# Redesigning a minibinder for a ParB/Sulfiredoxin domain-containing protein

The target is a ParB/Sulfiredoxin domain-containing protein from Pseudonocardiaceae.

Target sequence: MVDRVDALIEHATGIFNAPNSVVDRDKYAALMSDMAERGWQGPPLLVDGENAFTGSHRIAAVSDLWNRERITVEIPYVQVADLCAEFDIDFDALVEDWVAGSGDMLDLSDRLTELLPAEVVAYLGMDLH

Starting binder sequence: MEEFLRSAEETAERLYEAAGGDRAELVKALYAYLKSVAPRVADLFERLGLSEEEQRRFRRRLAGRVAVYFVRAGEDPQDASWLASFLVQRGLRR

Predicted complex (target, then binder):
């Protein structure tokens, strides 16, 4: 399962909208310091175009490292359409249902976690908050 | 392009008022509107010969205007920005 996800990974610099605000300032400071030294550590982002479903702290850290330190960090990501196609999920239909319902990003993410293999969900960090 | 953005903002205002502060109704209305104008936007991009970067910049500007109405409906600014960006990107696809 994870190997199939890794085959979909792409890389970019500095263009993703984070799903949530950064709330844990101590955890964030440690993350920035580590990222400055070792680059991106952890799983790829799950995104739709420029909009990320995961990785708010890492996205913020990449932005801050560029703005404050002029350090460029390459971001690994997987497009949700590619992930859904790999696992036979009709993402366009999920979006239509989500719009008709709550329109809450968390509800859309929850639907994806219900349809994806648990190993993939865990790997991408989708079951974290 | 400015004329379209002005028209879109006027429409978003009317849709916001019609939704009566109901966030879910605003999402539905704005998404439907964006899908309805997507052919006009695609034609505009083609006629002006906009690069991919210019098209992205346009979508970001439109998302910024739309996000205002989600903030007015009570959304946290970060959530409003993400939601508006997602709807614009998805609604204008094609």
């Amino acid at each position: 399962m994870v190997d199939r996800v890794d085959a979909l990974i792409e890389h970019a610099t500095g263009i993703f909208n984070a799903p949530n605000s950064v709330v844990d300032r101590d955890k964030y400071a440690a993350l920035m310091s580590d990222m400055a030294e070792r680059g991106w550590q952890g799983p790829p982002l799950l995104v739709d175009g420029e909009n990320a479903f995961t990785g708010s702290h890492r996205i913020a850290a990449v932005s801050d490292l560029w703005n404050r330190e002029r350090i460029t960090v390459e971001i690994p990501y997987v497009q949700v359409a590619d992930l859904c196609a790999e696992f036979d999920i009709d993402f366009d239909a999920l979006v239509e249902d989500w719009v008709a319902g709550s329109g809450d990003m968390l509800d859309l993410s929850d639907r994806l976690t219900e349809l994806l293999p648990a190993e993939v969900v865990a790997y991408l960090g989708m079951d974290l908050h | 392009m400015e004329e379209f953005l002005r028209s879109a903002e006027e429409t978003a205002e009317r849709l916001y008022e019609a939704a009566g502060g109901d966030r879910a109704e605003l999402v539905k209305a704005l998404y439907a509107y964006l899908k309805s104008v997507a052919p006009r936007v695609a034609d505009l991009f083609e006629r002006l010969g906009l690069s991919e970067e210019e098209q992205r910049r346009f979508r970001r500007r439109l998302a910024g205007r739309v996000a205002v109405y989600f903030v007015r409906a009570g959304e946290d600014p970060q959530d409003a920005s993400w939601l508006a960006s997602f709807l614009v990107q998805r609604g204008l696809r094609r």

All structures and outcomes here are computed predictions, untested by experiment.

## Round 1

Problem: What is the likely effect of mutating the starting binder's Lys35 to Tyr, Arg56 to Pro and Leu87 to Asn?

Solution: Likely a loss in binding, so the starting design remains the current lead. Tyr35 gives up helix 2's salt bridge to target Glu96, and polar Asn87 loses leucine's packing against target Trp98. Proline may also strain helix 3, where Arg56 only grazes the target.

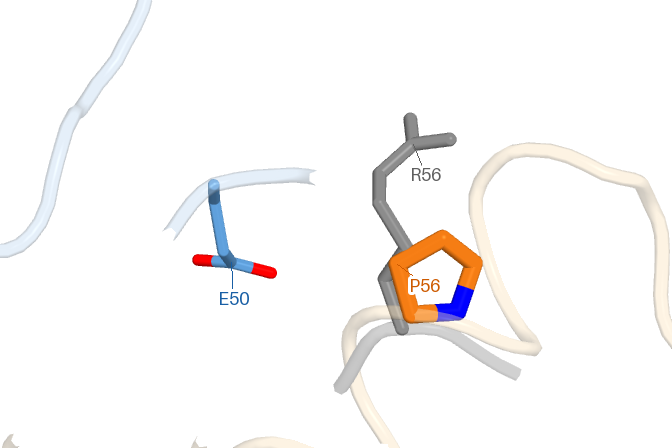
Arg56 to Pro near target Glu50, with the old side chain gray, the new one orange and the target blue. Only one of the repeated predictions is pictured each time, with dashes for its possible hydrogen bonds; only those that persist from model to model count as bonds in the text.

## Round 2

Problem: Label the variant with Ala24 to Leu, Arg56 to Lys and Ser85 to Tyr as a gain, a loss or neutral for binding.

Solution: A predicted loss. Leu24 packs against target Gly101 and Ser102, and Lys56 forms a salt bridge with target Glu50. In helix 4, however, Tyr85 trades serine's hydrogen bonds to target Asn17 and Asn51 for one to Glu50. The ring may be too bulky beside these target loops.

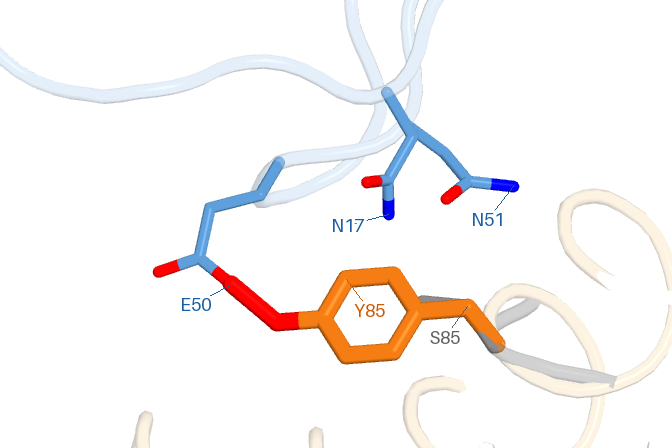
Ser85 to Tyr beside target Asn17, Glu50 and Asn51.

## Round 3

Problem: Should the variant with Gln89 to Phe and Arg90 to Ala be considered a downgrade from the current lead?

Solution: Yes, a predicted downgrade. In helix 4, Arg90 pairs its charge with target Asp48 and Asp92 and lies against target Phe91 and Val95; alanine does neither. Phe89 meets target Glu50 but loses glutamine's hydrogen bonds to the target backbone. Either mutation could be responsible.

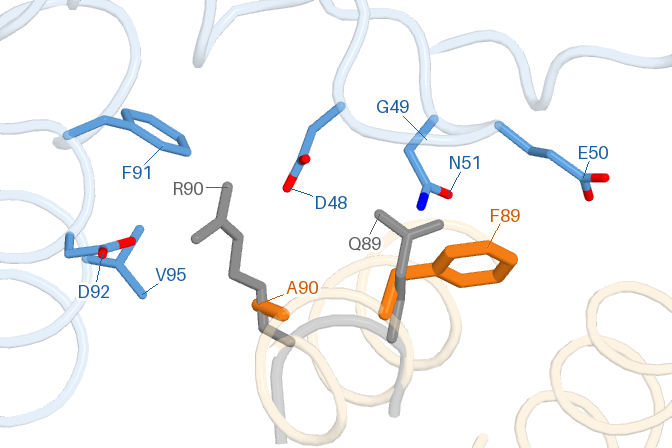
Gln89 to Phe and Arg90 to Ala near target Asp48, Glu50, Phe91, Asp92 and Val95.

## Round 4

Problem: The claim is that Lys28 to Tyr with Arg93 to Tyr makes a better binder than the current lead. Agree or disagree?

Solution: Disagree; it is predicted to bind worse. In helix 2, Tyr28 keeps contact with target Val99 but loses Ala100. In the binder's tail, uncharged Tyr93 cannot reproduce arginine's salt bridge to target Asp92.

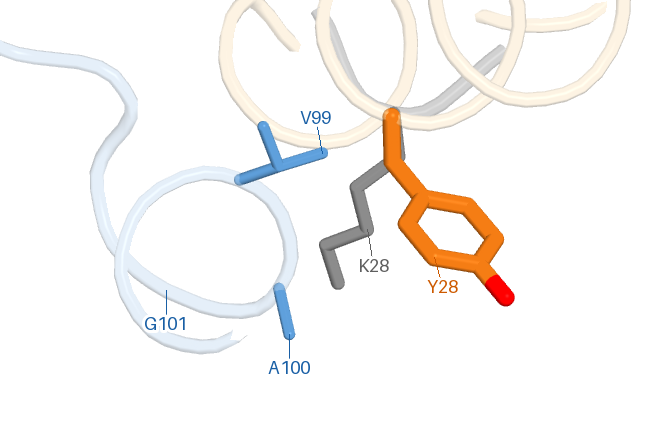
Lys28 to Tyr beside target Val99, Ala100 and Gly101.

## Round 5

Problem: What is the likely effect of Arg23 to Lys together with Phe86 to Gly?

Solution: Likely a loss in binding. Phe86 reaches from helix 4 to target Asp48, Val95, Trp98 and Leu108, and glycine probably leaves this largely hydrophobic pocket empty. In helix 2, Lys23 retains arginine's charge but not its hydrogen bonds to the backbone of target Ser102 and Gly103.

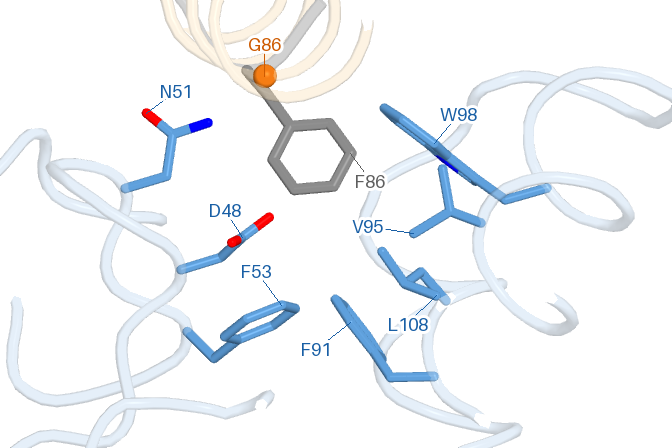
Phe86 to Gly among target Asp48, Val95, Trp98 and Leu108.

## Round 6

Problem: Is the variant with Tyr31 to Phe and Leu83 to Phe a gain, a loss or neutral for binding?

Solution: A computed loss. Lacking the hydroxyl, Phe31 in helix 2 still rests on target Val99 but cannot hydrogen bond to target Glu96. In helix 4, Phe83 keeps target Trp98 and adds Met105, while the binder's Leu87 slips off that tryptophan.

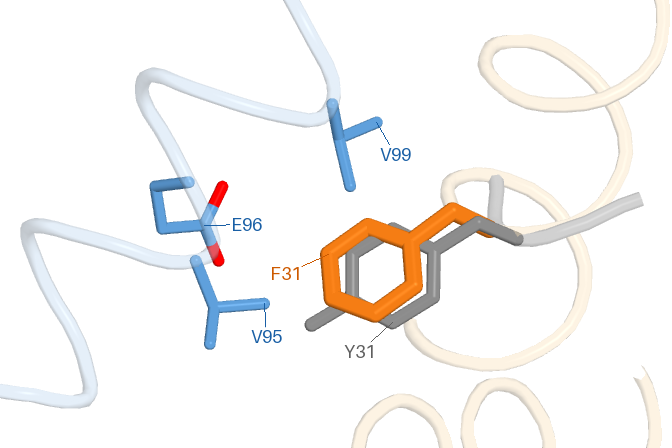
Tyr31 to Phe beside target Val95, Glu96 and Val99.

## Round 7

Problem: Is the variant with Lys28 to Trp, Trp82 to Gln and Gln89 to Lys a downgrade from the current lead?

Solution: Yes, a large predicted downgrade. The variant cannot be placed reliably on the target, so its contacts are unknown. In the lead, Trp82 of helix 4 nestles among target Asn17, Pro19, Asn51, Ala52, Phe53 and Met105. Losing that ring is a plausible cause, though the other mutations may contribute.

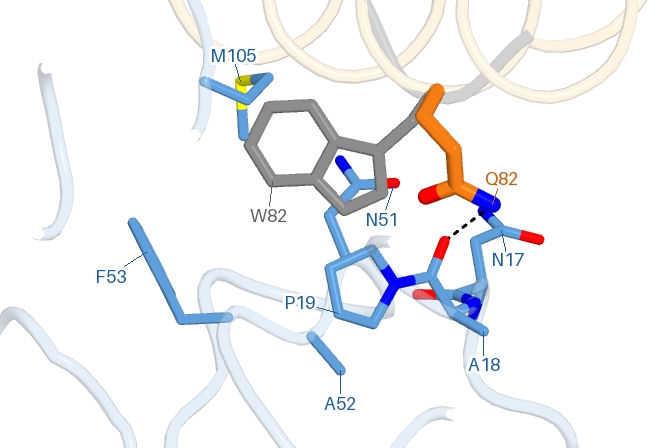
Trp82 to Gln with target Asn17, Pro19, Phe53 and Met105.

## Round 8

Problem: The claim is that Ser81 to Arg with Trp82 to Phe improves on the current lead. Agree or disagree?

Solution: Agree; it is predicted to bind better and becomes the current lead. Phe82 occupies much the same pocket as tryptophan, adding target Ala18 while losing target Phe53 and the hydrogen bond to target Ala52. The binder's Val27 and Leu83 gain packing against target Trp98 and Met105, respectively. An aromatic ring may matter more here than the hydrogen bond. Position 81 has no stable target contact before or after, but its contribution cannot be separated.

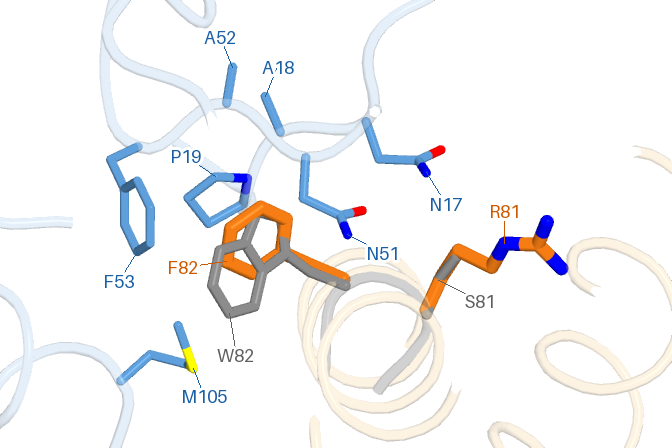
Trp82 to Phe and Ser81 to Arg with target Ala18, Pro19, Ala52 and Met105.

## Round 9

Problem: What is the likely effect of Glu46 to Arg and Ala73 to Pro?

Solution: Likely no real change, and neither is kept. These positions, in helices 2 and 3, make no lasting target contact in either form. Contacts gained and lost elsewhere, mostly around target Ser102 and Gly103, may cancel out.

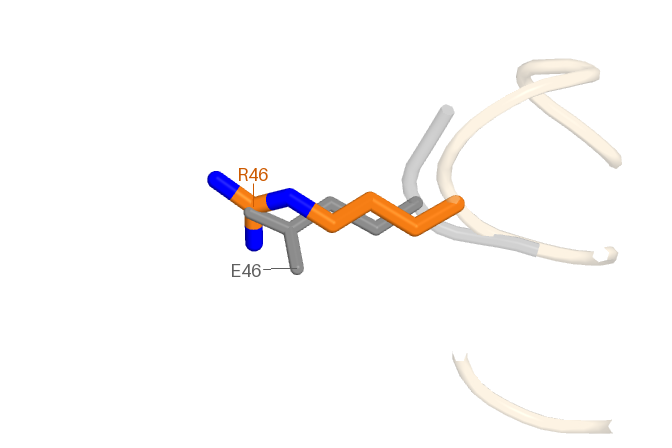
Glu46 to Arg, with no target residue near enough to draw.

## Round 10

Problem: Label the variant with Ala24 to Tyr and Val27 to Leu as a gain, a loss or neutral for binding.

Solution: Predicted neutral, so the lead stands. In helix 2, Tyr24 leans on target Ser102, and Leu27 extends from target Trp98 to Val99 and Gly103. Losses nearby may offset this packing, including the hydrogen bond from binder Arg23 to target Ser102.

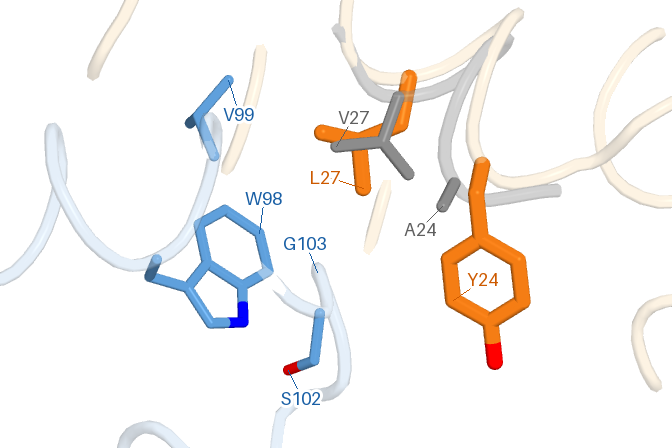
Val27 to Leu and Ala24 to Tyr beside target Trp98, Val99, Ser102 and Gly103.

## Round 11

Problem: Should we count Tyr31 to Leu with Arg93 to His as a downgrade from the current lead?

Solution: Yes, a modelled downgrade. Leu31 keeps target Val99 but loses both packing and the hydrogen bond with target Glu96. Position 93 has no stable contact in this lead or the variant. Together with round 6, this suggests that the hydroxyl of Tyr31 matters.

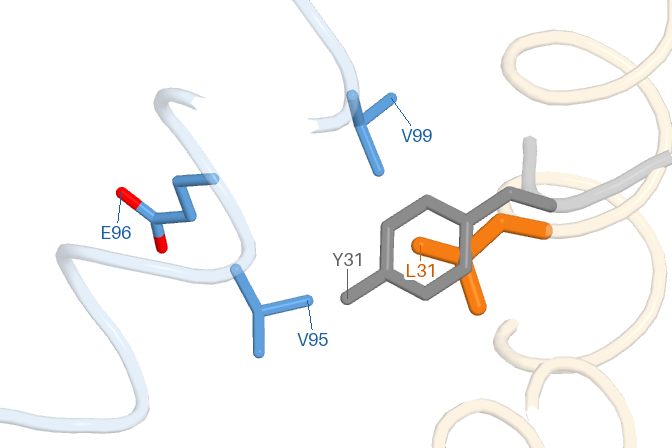
Tyr31 to Leu beside target Val95, Glu96 and Val99.

## Round 12

Problem: The claim is that Asp43 to Glu, Leu50 to Met and Gln89 to Ser together improve on the current lead. Agree or disagree?

Solution: Agree; predicted binding improves, and all three join the current lead. Ser89 gives up glutamine's hydrogen bonds to target Asp48 and Glu50, while binder positions 43 and 50 make no stable target contact. In helix 3, Arg59 takes over the salt bridge to target Glu50 from Arg56 and Arg60, and Arg56 settles against target Ile15. These contacts do not clearly explain the gain.

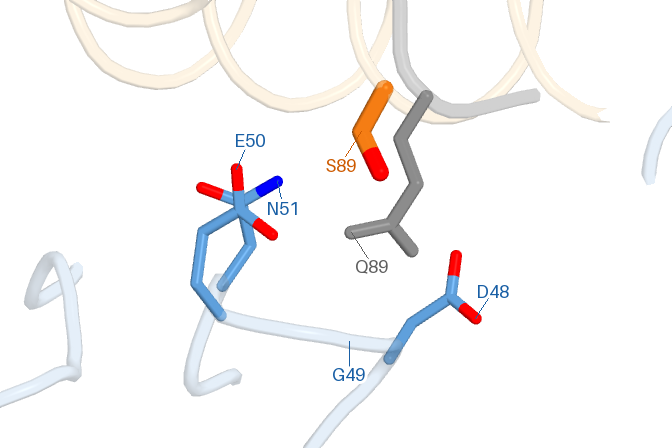
Gln89 to Ser beside target Asp48, Gly49, Glu50 and Asn51.

## Round 13

Problem: What is the likely effect of Ser85 to Ala, Phe86 to His and Arg90 to Lys?

Solution: Likely a large loss in binding. His86, more polar than phenylalanine, loses target Asp48, Trp98 and Leu108. Lys90 keeps the salt bridge to target Asp48 but not Asp92, perhaps because it lacks arginine's broad charged tip. Ala85 preserves the backbone hydrogen bond to target Asn51, making the other two mutations likelier causes.

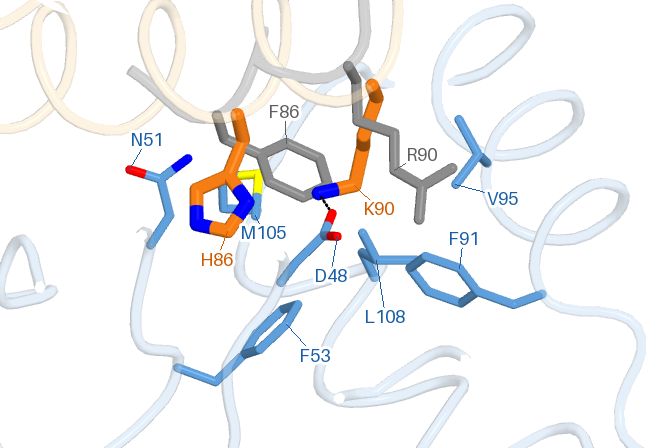
Phe86 to His and Arg90 to Lys among target Asp48, Phe53, Phe91 and Leu108.

## Round 14

Problem: Is the variant with Ala24 to Lys and Ser85 to Ile a gain, a loss or neutral for binding?

Solution: A large predicted loss. Lys24 packs against target Ser102, and Ile85 against target Asn17 and Asn51, but the backbone hydrogen bond from position 85 to target Asn51 disappears. As with tyrosine in round 2, a bulky side chain may crowd this spot.

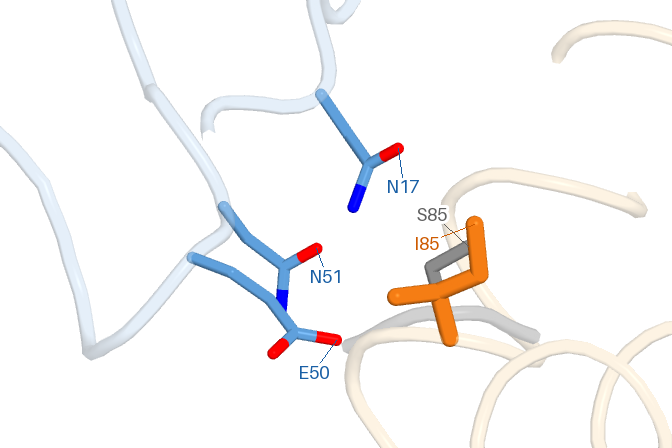
Ser85 to Ile beside target Asn17, Glu50 and Asn51.

## Round 15

Problem: Is the variant with Lys35 to Tyr and Leu83 to Tyr a downgrade from the current lead?

Solution: Yes, it is predicted to be far worse. Tyr83 retains target Trp98 and Met105 and adds a hydrogen bond to the latter's backbone, while Tyr35 loses only a glancing contact with target Glu96. These local changes hardly explain the drop. The larger ring at 83 may shift the binder, which loses contacts with target Ile15, Asn17 and Asn51.

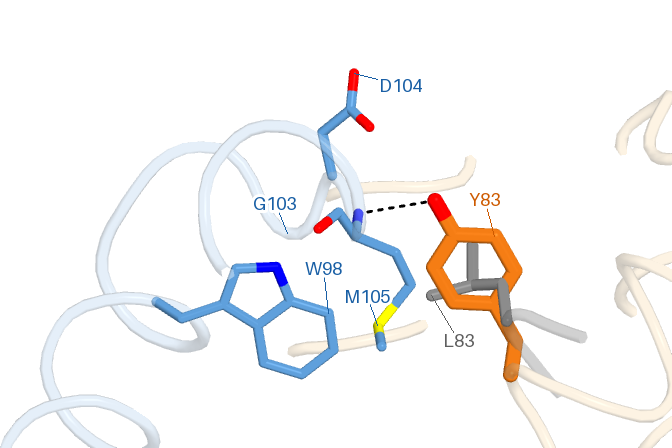
Leu83 to Tyr beside target Trp98, Gly103, Asp104 and Met105.

## Round 16

Problem: The claim is that Lys35 to His, Ser85 to Ala and Phe86 to Ile make a better binder than the current lead. Agree or disagree?

Solution: Disagree; it is expected to bind far worse. His35 still only brushes target Glu96, and Ala85 keeps its backbone hydrogen bond. Ile86 retains target Phe53, Trp98 and Met105 but no longer reaches Asp48 or Leu108, suggesting that the pocket needs phenylalanine's shape as well as its hydrophobicity.

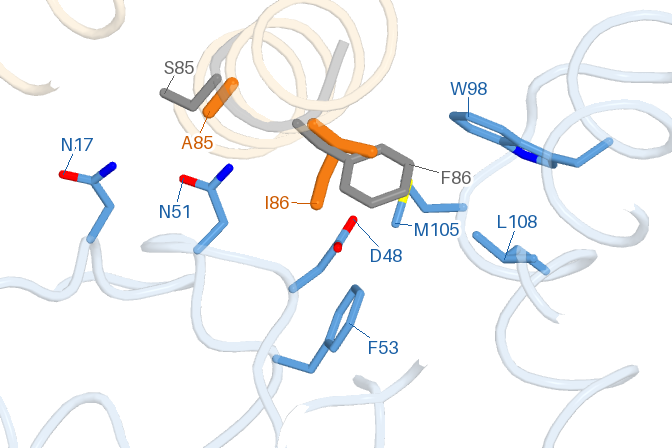
Phe86 to Ile and Ser85 to Ala among target Asp48, Asn51, Trp98 and Leu108.

## Round 17

Problem: What is the likely effect of Arg23 to Met, Arg59 to Asn and Arg90 to His?

Solution: Likely a large loss in binding, so the lead stands. Met23 lets go of the target loop from Ser102 to Asp104. Asn59 loses the salt bridge to target Glu50, although binder Arg60 takes it up. His90 keeps its hydrophobic packing but replaces the salt bridges to target Asp48 and Asp92 with a hydrogen bond to Asp48. No single arginine can be assigned the loss.

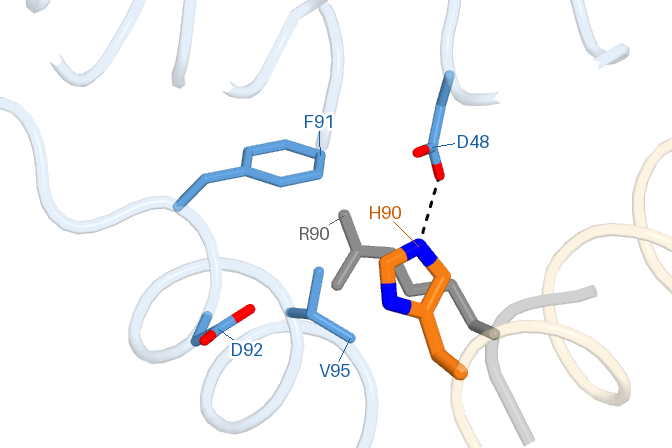
Arg90 to His beside target Asp48, Phe91, Asp92 and Val95.

## What this target wants from a binder

The best design comes from round 12 and is predicted to bind far better than the start. It carries Asp43 to Glu, Leu50 to Met, Ser81 to Arg, Trp82 to Phe and Gln89 to Ser.

Final binder sequence: MEEFLRSAEETAERLYEAAGGDRAELVKALYAYLKSVAPRVAELFERLGMSEEEQRRFRRRLAGRVAVYFVRAGEDPQDARFLASFLVSRGLRR

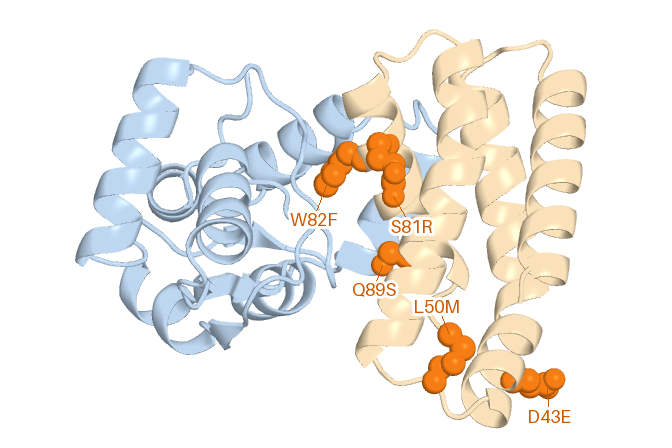
The final complex, with the target pale blue, the binder pale orange and side chains that differ from the start as orange spheres.

Every round combines mutations, so preferences at single positions are inferences. In helix 4, the predictions favor a hydrophobic core: Phe82 between the target loops bearing Pro19 and Ala52, Phe86 reaching target Trp98 and Leu108, and leucines at 83 and 87 against that tryptophan. Beside this core they favor small serines at 85 and 89, and Arg90 spanning target Asp48 and Asp92.

At the rim, they favor hydrogen bond donors and positive charge: Arg23 for the target backbone at Ser102 and Gly103, Tyr31 for target Glu96, and a helix 3 arginine for target Glu50.

They disfavor variants that remove the ring at 82, replace Phe86 with something smaller or more polar, enlarge 83 or 85, drop the hydroxyl at 31, or replace Arg23 or Arg90. Extra contacts alone do not reliably improve predicted binding.